# A minibinder interface on DNA polymerase subunit beta

The target is DNA polymerase subunit beta from Candidatus Hydrothermarchaeota archaeon.

Target sequence: MWLRMLSKEFFDEIKKELLPLKEYGKAVILYGSVLTPHFILRKSDVDVAVVTMKKENNLKLMPELLGRVNPNKYDVRIFELLPMYIKAEIIENFKVVYGDEKEVGEYFYFWRKLCKDFKRRKEIVTPEDLRIGRERLKLL

Starting binder sequence: MSEKEKELVIKHSKKKIIRIENAIMSNKEELQKAEEEGDEELAKEIQEQINFLRIDQFQFFDIIEELQ

Backbone model:
């Protein structure tokens, strides 16, 4: 699957545009559809995660990140704030844009061990969760 | 976090919630087609994608509630 990676020209463009994110974490990575043959240029967002390697104060970083890159092209997330289910998907297929690949690899190896303790890869969405979600949508 | 910063994150989170809801609705249409065609494996994969989207969407609701 890795062998069908995004073009070098497109990656170089992304790397240049993501430079402002470099100072906010230990790494900046790509994940999601941009690393797959299902990516649709101009219709798909490019999924980006800033990896802080911190346990706390990650939410305070969000407003800084939102203003740094084109929000119509990039969907920027903070890895540590993601639900475990989503973290598990990212650690299986990612590409480092900025940061020490060895350090990221070791950090994600730690997360792979934690994900093994996760009872199942697919989190159960209960009827109560759906009811709560429906009510929350009305309040938008 | 300043009030202006909170407003930016809340606005972003609301936009994400709406985009995810649209993706869920689109996937529900594909799920119906898969079920009508009897493609049980495809239907299961689509349901898993919908669940994934819901989990992601719930996080943005949680962020809004924390900041309000």
């Amino acid at each position: 699957m890795w062998l069908r990676m995004l073009s070098k020209e497109f990656f170089d463009e992304i790397k240049k545009e993501l430079l402002p994110l470099k100072e906010y974490g230990k790494a900046v990575i790509l994940y999601g559809s941009v690393l797959t043959p299902h990516f649709i240029l101009r219709k798909s967002d490019v999924d980006v995660a800033v990896v802080t390697m911190k346990k706390e104060n990650n939410l305070k970083l969000m407003p800084e990140l939102l203003g740094r890159v084109n929000p119509n092209k990039y969907d920027v997330r903070i890895f540590e704030l993601l639900p475990m289910y989503i973290k598990a998907e990212i650690i299986e297929n990612f590409k480092v844009v900025y940061g020490d690949e060895k350090e990221v690899g070791e950090y994600f190896y730690f997360w792979r061990k934690l994900c093994k303790d996760f009872k199942r890869r697919k989190e159960i969405v209960t009827p109560e969760d759906l009811r709560i979600g429906r009510e929350r949508l009305k309040l938008l | 976090m300043s009030e202006k910063e909170k407003e930016l994150v809340i606005k972003h989170s609301k936009k994400k919630i709406i985009r995810i809801e649209n993706a869920i609705m689109s996937n529900k249409e594909e799920l119906q087609k898969a079920e009508e065609e009897g493609d049980e494996e495809l239907a299961k994969e689509i349901q898993e994608q919908i669940n994934f989207l819901r989990i992601d969407q719930f996080q943005f609701f949680d962020i809004i509630e924390e900041l309000q």

Every structure and every verdict on binding here comes from computation, not experiment.

## The binder's second helix

Trial 1 makes the binder edits Arg54→Leu, Gln57→Lys, Phe60→Leu and Leu67→Phe, and ranks far worse than the start. Arg54 originally lies against target Val125, and Phe60 against target Arg77. The variant cannot be placed reliably, so no particular contact explains the drop.

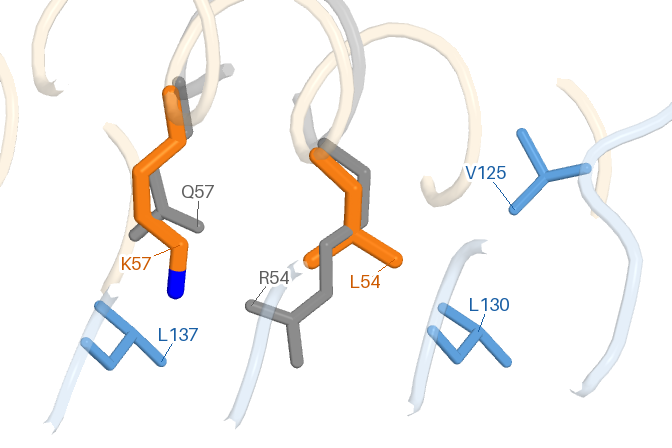
Arg54→Leu and Gln57→Lys near target Val125, Leu130 and Leu137, with old side chains gray, new ones orange and target residues blue. The close-ups each come from a single predicted structure, whose polar contacts are dashed; the discussion ignores those that don't recur across predictions.

Trial 2, Glu5→Leu with Glu48→Ile, also ranks far worse. In the starting design, Glu5 on the first helix touches target Pro63, while Glu48 has no steady partner. Trading both acids for hydrocarbon leaves the binding mode uncertain, for reasons the contacts do not reveal.

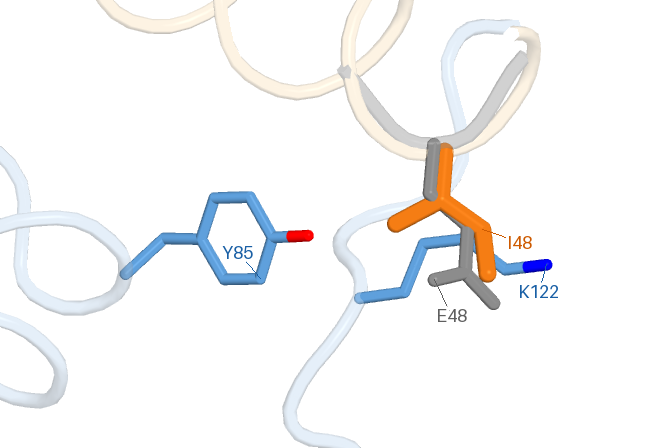
Glu48→Ile, overlaid on the earlier pose, near target Tyr85 and Lys122.

With Phe52→Val and Glu65→Asp, trial 3 ranks better and becomes the best design so far. Both smaller residues keep their partners: Val52 rests on target Tyr85 and Ile86, and Asp65 forms a salt bridge with target Arg136. Binder Phe58 gains contact with target Val125, while binder Asn51 and Phe61 lose some packing. The helix may sit more comfortably, but neither edit can be credited alone.

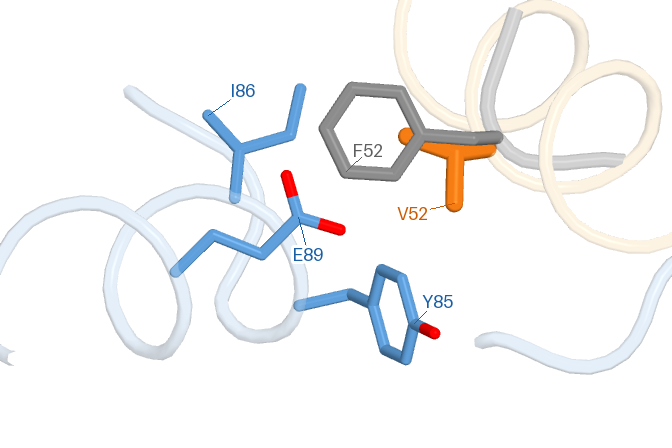
Phe52→Val beside target Tyr85, Ile86 and Glu89.

Trial 4 adds Ile17→Lys, Glu48→Val, Ile55→Leu and Asp56→Phe, and the result ranks far worse, with no dependable pose. Valine cannot reproduce Glu48's hydrogen bond to target Tyr85, nor phenylalanine Asp56's salt bridge to target Arg77. Lysine also brings charge to where Ile17 meets target Leu140. Any of these could contribute.

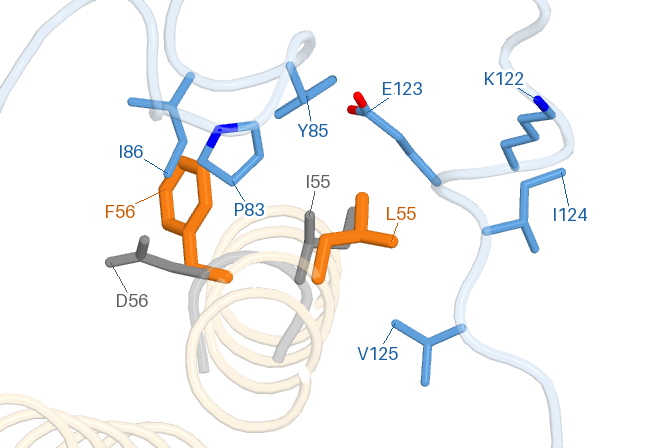
Ile55→Leu and Asp56→Phe, overlaid on the earlier pose, near target Pro83, Tyr85, Ile86 and Glu123.

Trial 5 combines Val52→Lys, Arg54→Phe, Ile55→Ala and Ile63→Phe. It ranks better, and all four edits pass into the best design so far. Lys52 still leans on target Tyr85 and now pairs its charge with target Glu89. Phe54 covers target Val125 and Leu130 as arginine did, but with an uncharged ring that plausibly suits them better. Ala55 keeps target Pro83 and exchanges Glu123 for Tyr85. Where Ile63 reaches only target Leu59, Phe63 also spans Met62 and Leu81. The gain may reflect both charge pairing and fuller hydrophobic coverage.

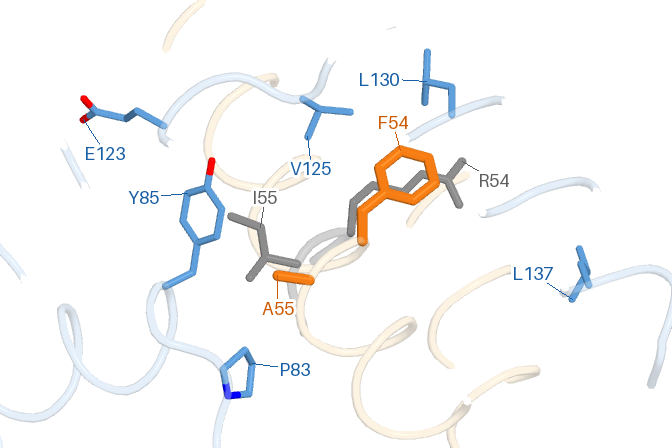
Arg54→Phe and Ile55→Ala among target Pro83, Tyr85, Val125 and Leu130.

## The flank of the first helix

Trial 6 introduces Ile18→Leu and Met25→Glu and ranks about level with the best design so far, so neither is kept. Leu18 settles against target Leu140, which isoleucine only grazes, but this apparently adds little. Position 25 has no lasting contact in either form.

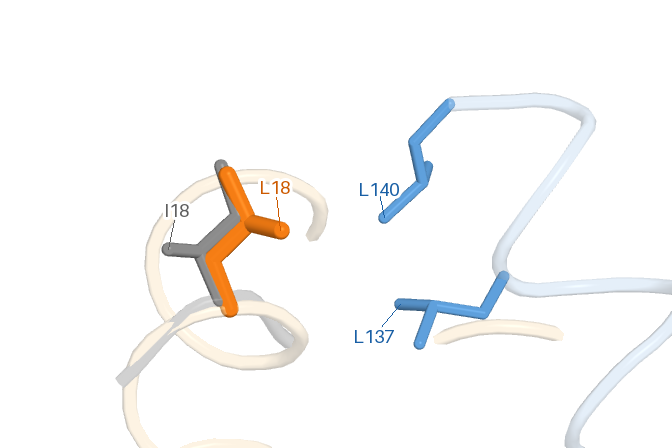
Ile18→Leu near target Leu137 and Leu140.

Ala23→Glu and Met25→Glu, in trial 7, leave the ranking essentially unchanged and are also set aside. Position 23 stays clear of the target, and Glu25 merely brushes target Arg134 without forming a salt bridge.

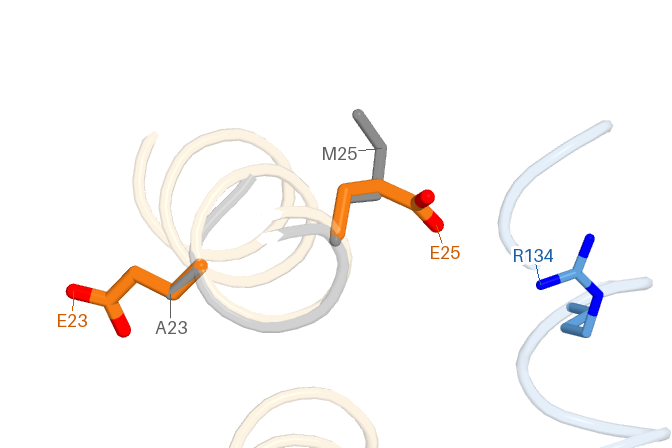
Met25→Glu and Ala23→Glu, shown with target Arg134.

## Around target Arg77 and Leu59

Trial 8 makes His12→Val, Asn51→Pro, Ala55→Ile and Phe60→Tyr, and ranks far worse. Several contacts look favorable: Val12 retains target Leu66, Ile55 adds target Glu123 and Val125, and Tyr60 hydrogen-bonds to target Asp75 and Arg77. Pro51, however, gives up asparagine's contact with target Tyr85 and only skims Val125. Proline lacks the backbone hydrogen that a helix uses for bonding, and that cost may outweigh the additions.

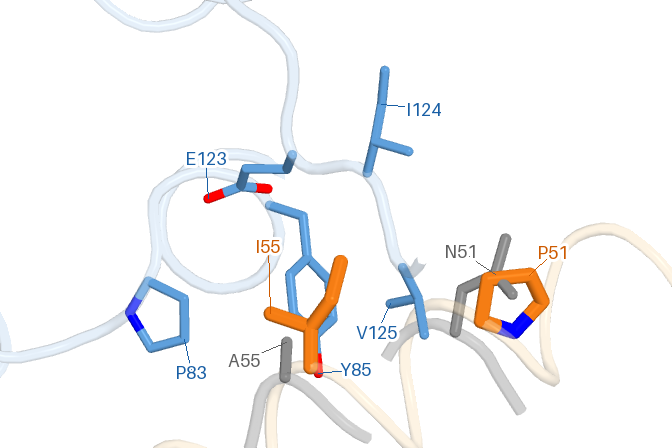
Ala55→Ile and Asn51→Pro near target Pro83, Tyr85, Glu123 and Val125.

In trial 9, Glu5→Tyr, Asp56→Trp, Phe63→Met and Glu66→Val together rank far worse, and no trustworthy complex emerges. As in trial 4, a bulky ring replaces the acid facing target Arg77. The edits also alter side chains that rest on target Leu59 and Pro63, so the cause remains open.

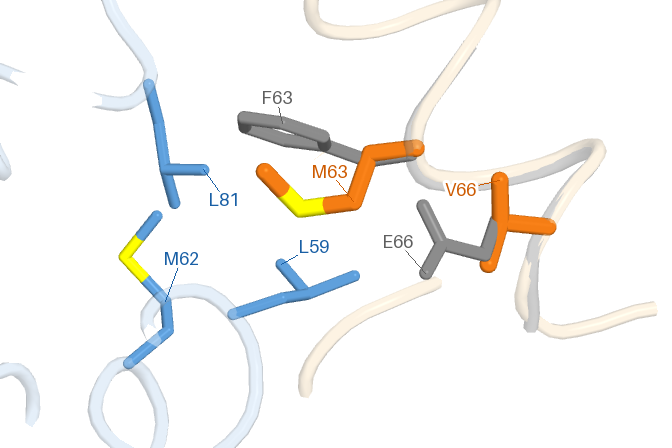
Phe63→Met and Glu66→Val, overlaid on the earlier pose, by target Leu59, Met62 and Leu81.

Trial 10 pairs Glu5→Asp with Phe63→Leu and ranks far worse. Asp5 still touches target Pro63, but Leu63 holds only target Leu59, letting go of Met62 and Leu81. This suggests that the patch needs the reach of a ring, although the edit at position 5 may share the blame.

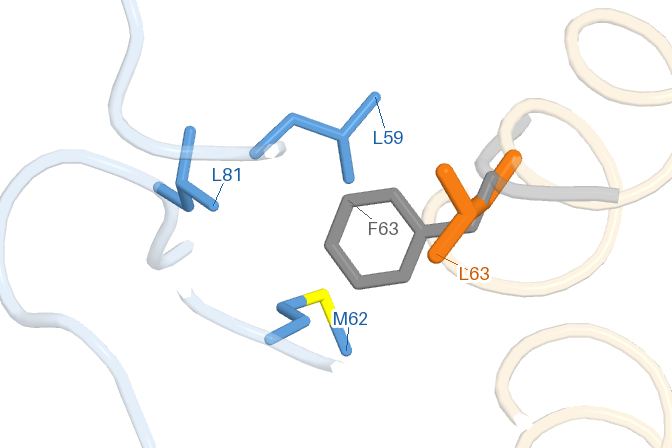
Phe63→Leu with target Leu59, Met62 and Leu81.

Trial 11 brings Lys28→Asp, Asn51→Ile, Phe54→Trp and Asp56→Tyr; it ranks far worse and has no reliable placement. Removing Lys28's positive charge near target Arg134 might be expected to help. But an aromatic residue again displaces Asp56 from target Arg77, a recurring suspect, while the neighbors of target Val125 at binder positions 51 and 54 change too.

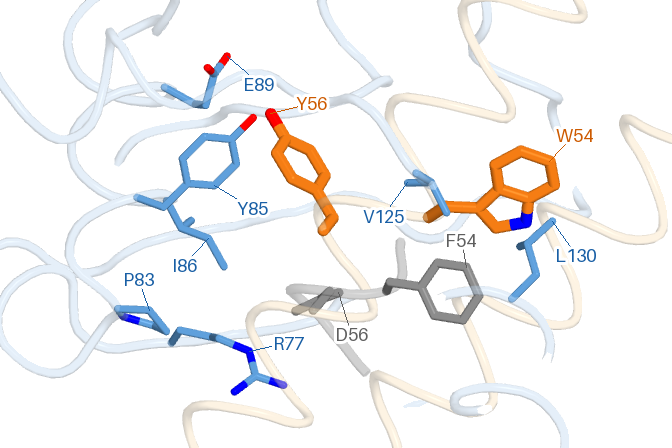
Asp56→Tyr and Phe54→Trp near target Arg77, Ile86, Val125 and Leu130.

Phe54→Tyr, Ala55→Leu, Asp56→Glu and Phe58→Leu make up trial 12, which ranks worse. Glu56 preserves the salt bridge to target Arg77, and Tyr54 keeps the old packing while reaching target Arg134. The cost may lie with Leu55, which leaves target Pro83 and Tyr85 for Glu123 and Val125, or with Leu58, which loses target Gly133.

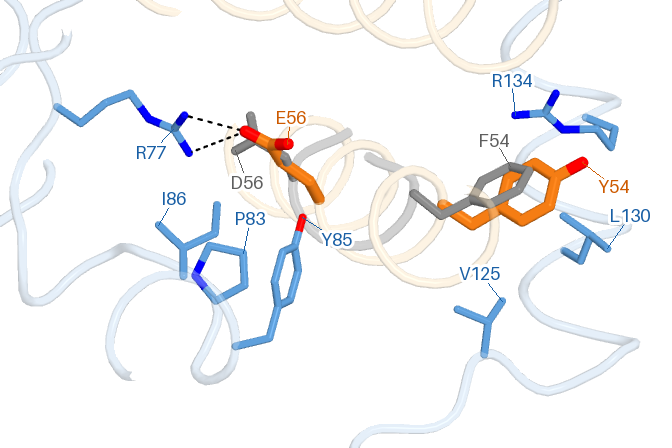
Asp56→Glu and Phe54→Tyr near target Arg77, Tyr85, Leu130 and Arg134.

Trial 13, Asp56→Leu plus Phe58→His, ranks far worse. Leu56 touches target Arg77 and Ile86 but cannot balance the arginine's charge. His58 hydrogen-bonds to target Arg136 instead of lying over Asp129 and Gly133. The new bond seems a poor exchange for the salt bridge and packing.

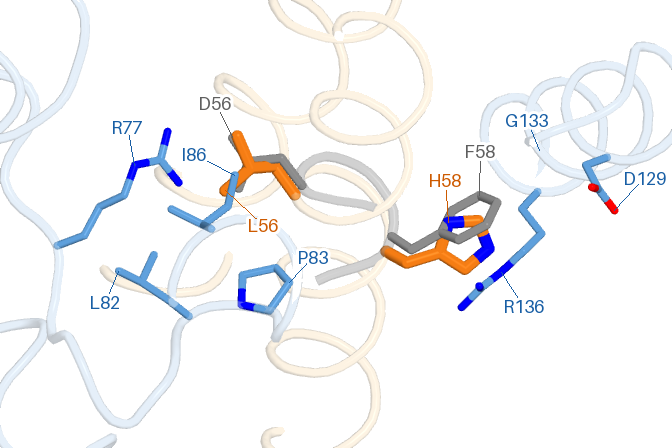
Asp56→Leu and Phe58→His with target Arg77, Ile86, Asp129, Gly133 and Arg136.

## The target's C-terminal helix and the wider rim

Trial 14 tests Ile18→Leu and Lys28→Leu, and ranks about the same; the best design so far stands. Leu18 now meets target Leu137, and Leu28 replaces a like-charge approach to target Arg134 with packing against Leu130. These gains may be offset, since binder Phe58 loses its contacts and binder Phe61 its backbone hydrogen bond to target Arg136.

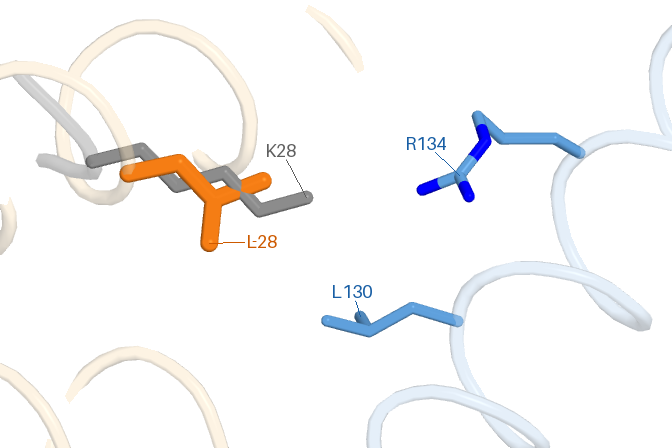
Lys28→Leu beside target Leu130 and Arg134.

With Glu5→Phe, Lys52→Arg, Phe58→Met and Leu67→Gln, trial 15 ranks far worse. Phe5 extends from target Pro63 to Leu59 and Lys60, and Arg52 keeps lysine's partners. Met58, however, makes only glancing contact with target Gly133 and Arg136, and Gln67 largely withdraws from target Leu59. Lost hydrophobic packing is a plausible cause.

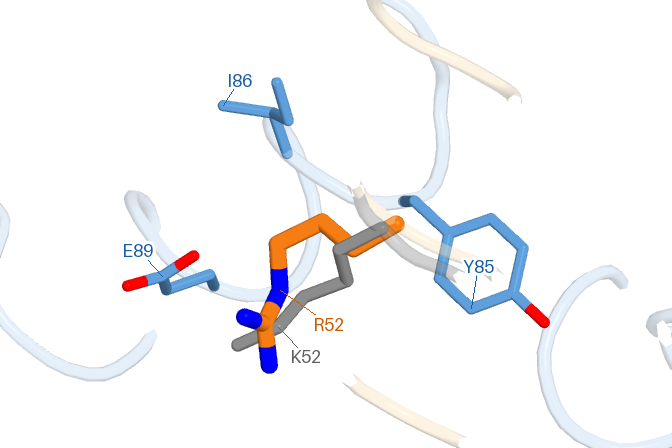
Lys52→Arg near target Tyr85, Ile86 and Glu89.

Trial 16 makes Phe60→Gln and Ile64→Met and ranks far worse, leaving the pose unresolved. Ile64 has no stable target partner, so suspicion falls on losing the Phe60 ring against target Arg77. An effect of Met64 on the binder's own fold cannot be excluded.

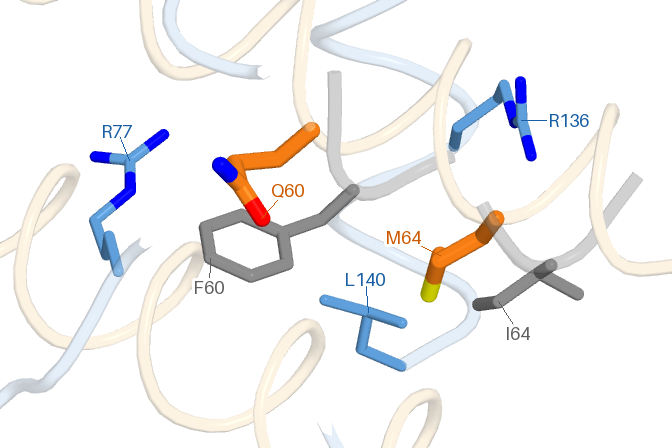
Phe60→Gln and Ile64→Met, overlaid on the earlier pose, near target Arg77, Arg136 and Leu140.

In trial 17, Val9→Phe, Asn51→Phe, Phe61→Glu and Asp62→Gln give a design that ranks far worse. The binder shifts, with Phe9 adding target Leu66 and Phe51 moving to target Leu130. Positions 61 and 62 disengage, surrendering the packing against target Arg136 and Leu137 and the polar bonds to Arg136. Loss of this anchor may explain the shift.

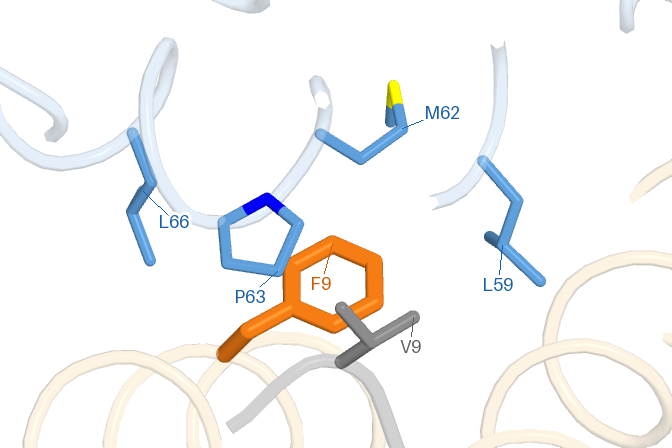
Val9→Phe among target Leu59, Met62, Pro63 and Leu66.

## What the target surface asks of a binder

The best design overall is that of trial 5, which ranks better than the start and has a confidently predicted interface. It carries Phe52→Lys, Arg54→Phe, Ile55→Ala, Ile63→Phe and Glu65→Asp.

Final binder sequence: MSEKEKELVIKHSKKKIIRIENAIMSNKEELQKAEEEGDEELAKEIQEQINKLFADQFQFFDFIDELQ

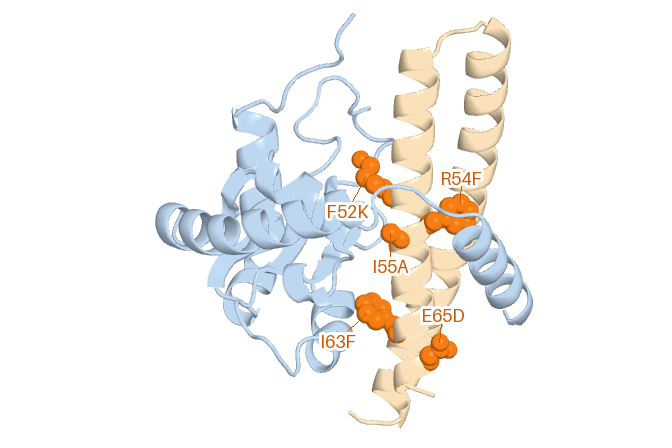
The final complex, with the target pale blue, the binder pale orange and side chains that differ from the start as orange spheres.

The predictions favor an interface carried mainly by the binder's second helix, although each preference is inferred from grouped edits. They favor matched charges: Lys52 for target Glu89, Asp56 for target Arg77, and acids at 62 and 65 for target Arg136. Between these they favor phenylalanines: at 54 against target Val125 and Leu130, at 58 over target Gly133, at 60 against target Arg77, at 61 along target Arg136 and Leu137, and at 63 across target Leu59, Met62 and Leu81. A small alanine suffices at 55, beside target Pro83 and Tyr85.

The predictions disfavor hydrophobic replacements for binder Asp56, proline at 51, and substitutes for the phenylalanines at 58, 60, 61 and 63, even ones that add hydrogen bonds. On the first helix, Glu5 is best retained, since every variant replacing it ranks far worse, while the edits tried at 18, 23, 25 and 28 make little difference to predicted binding.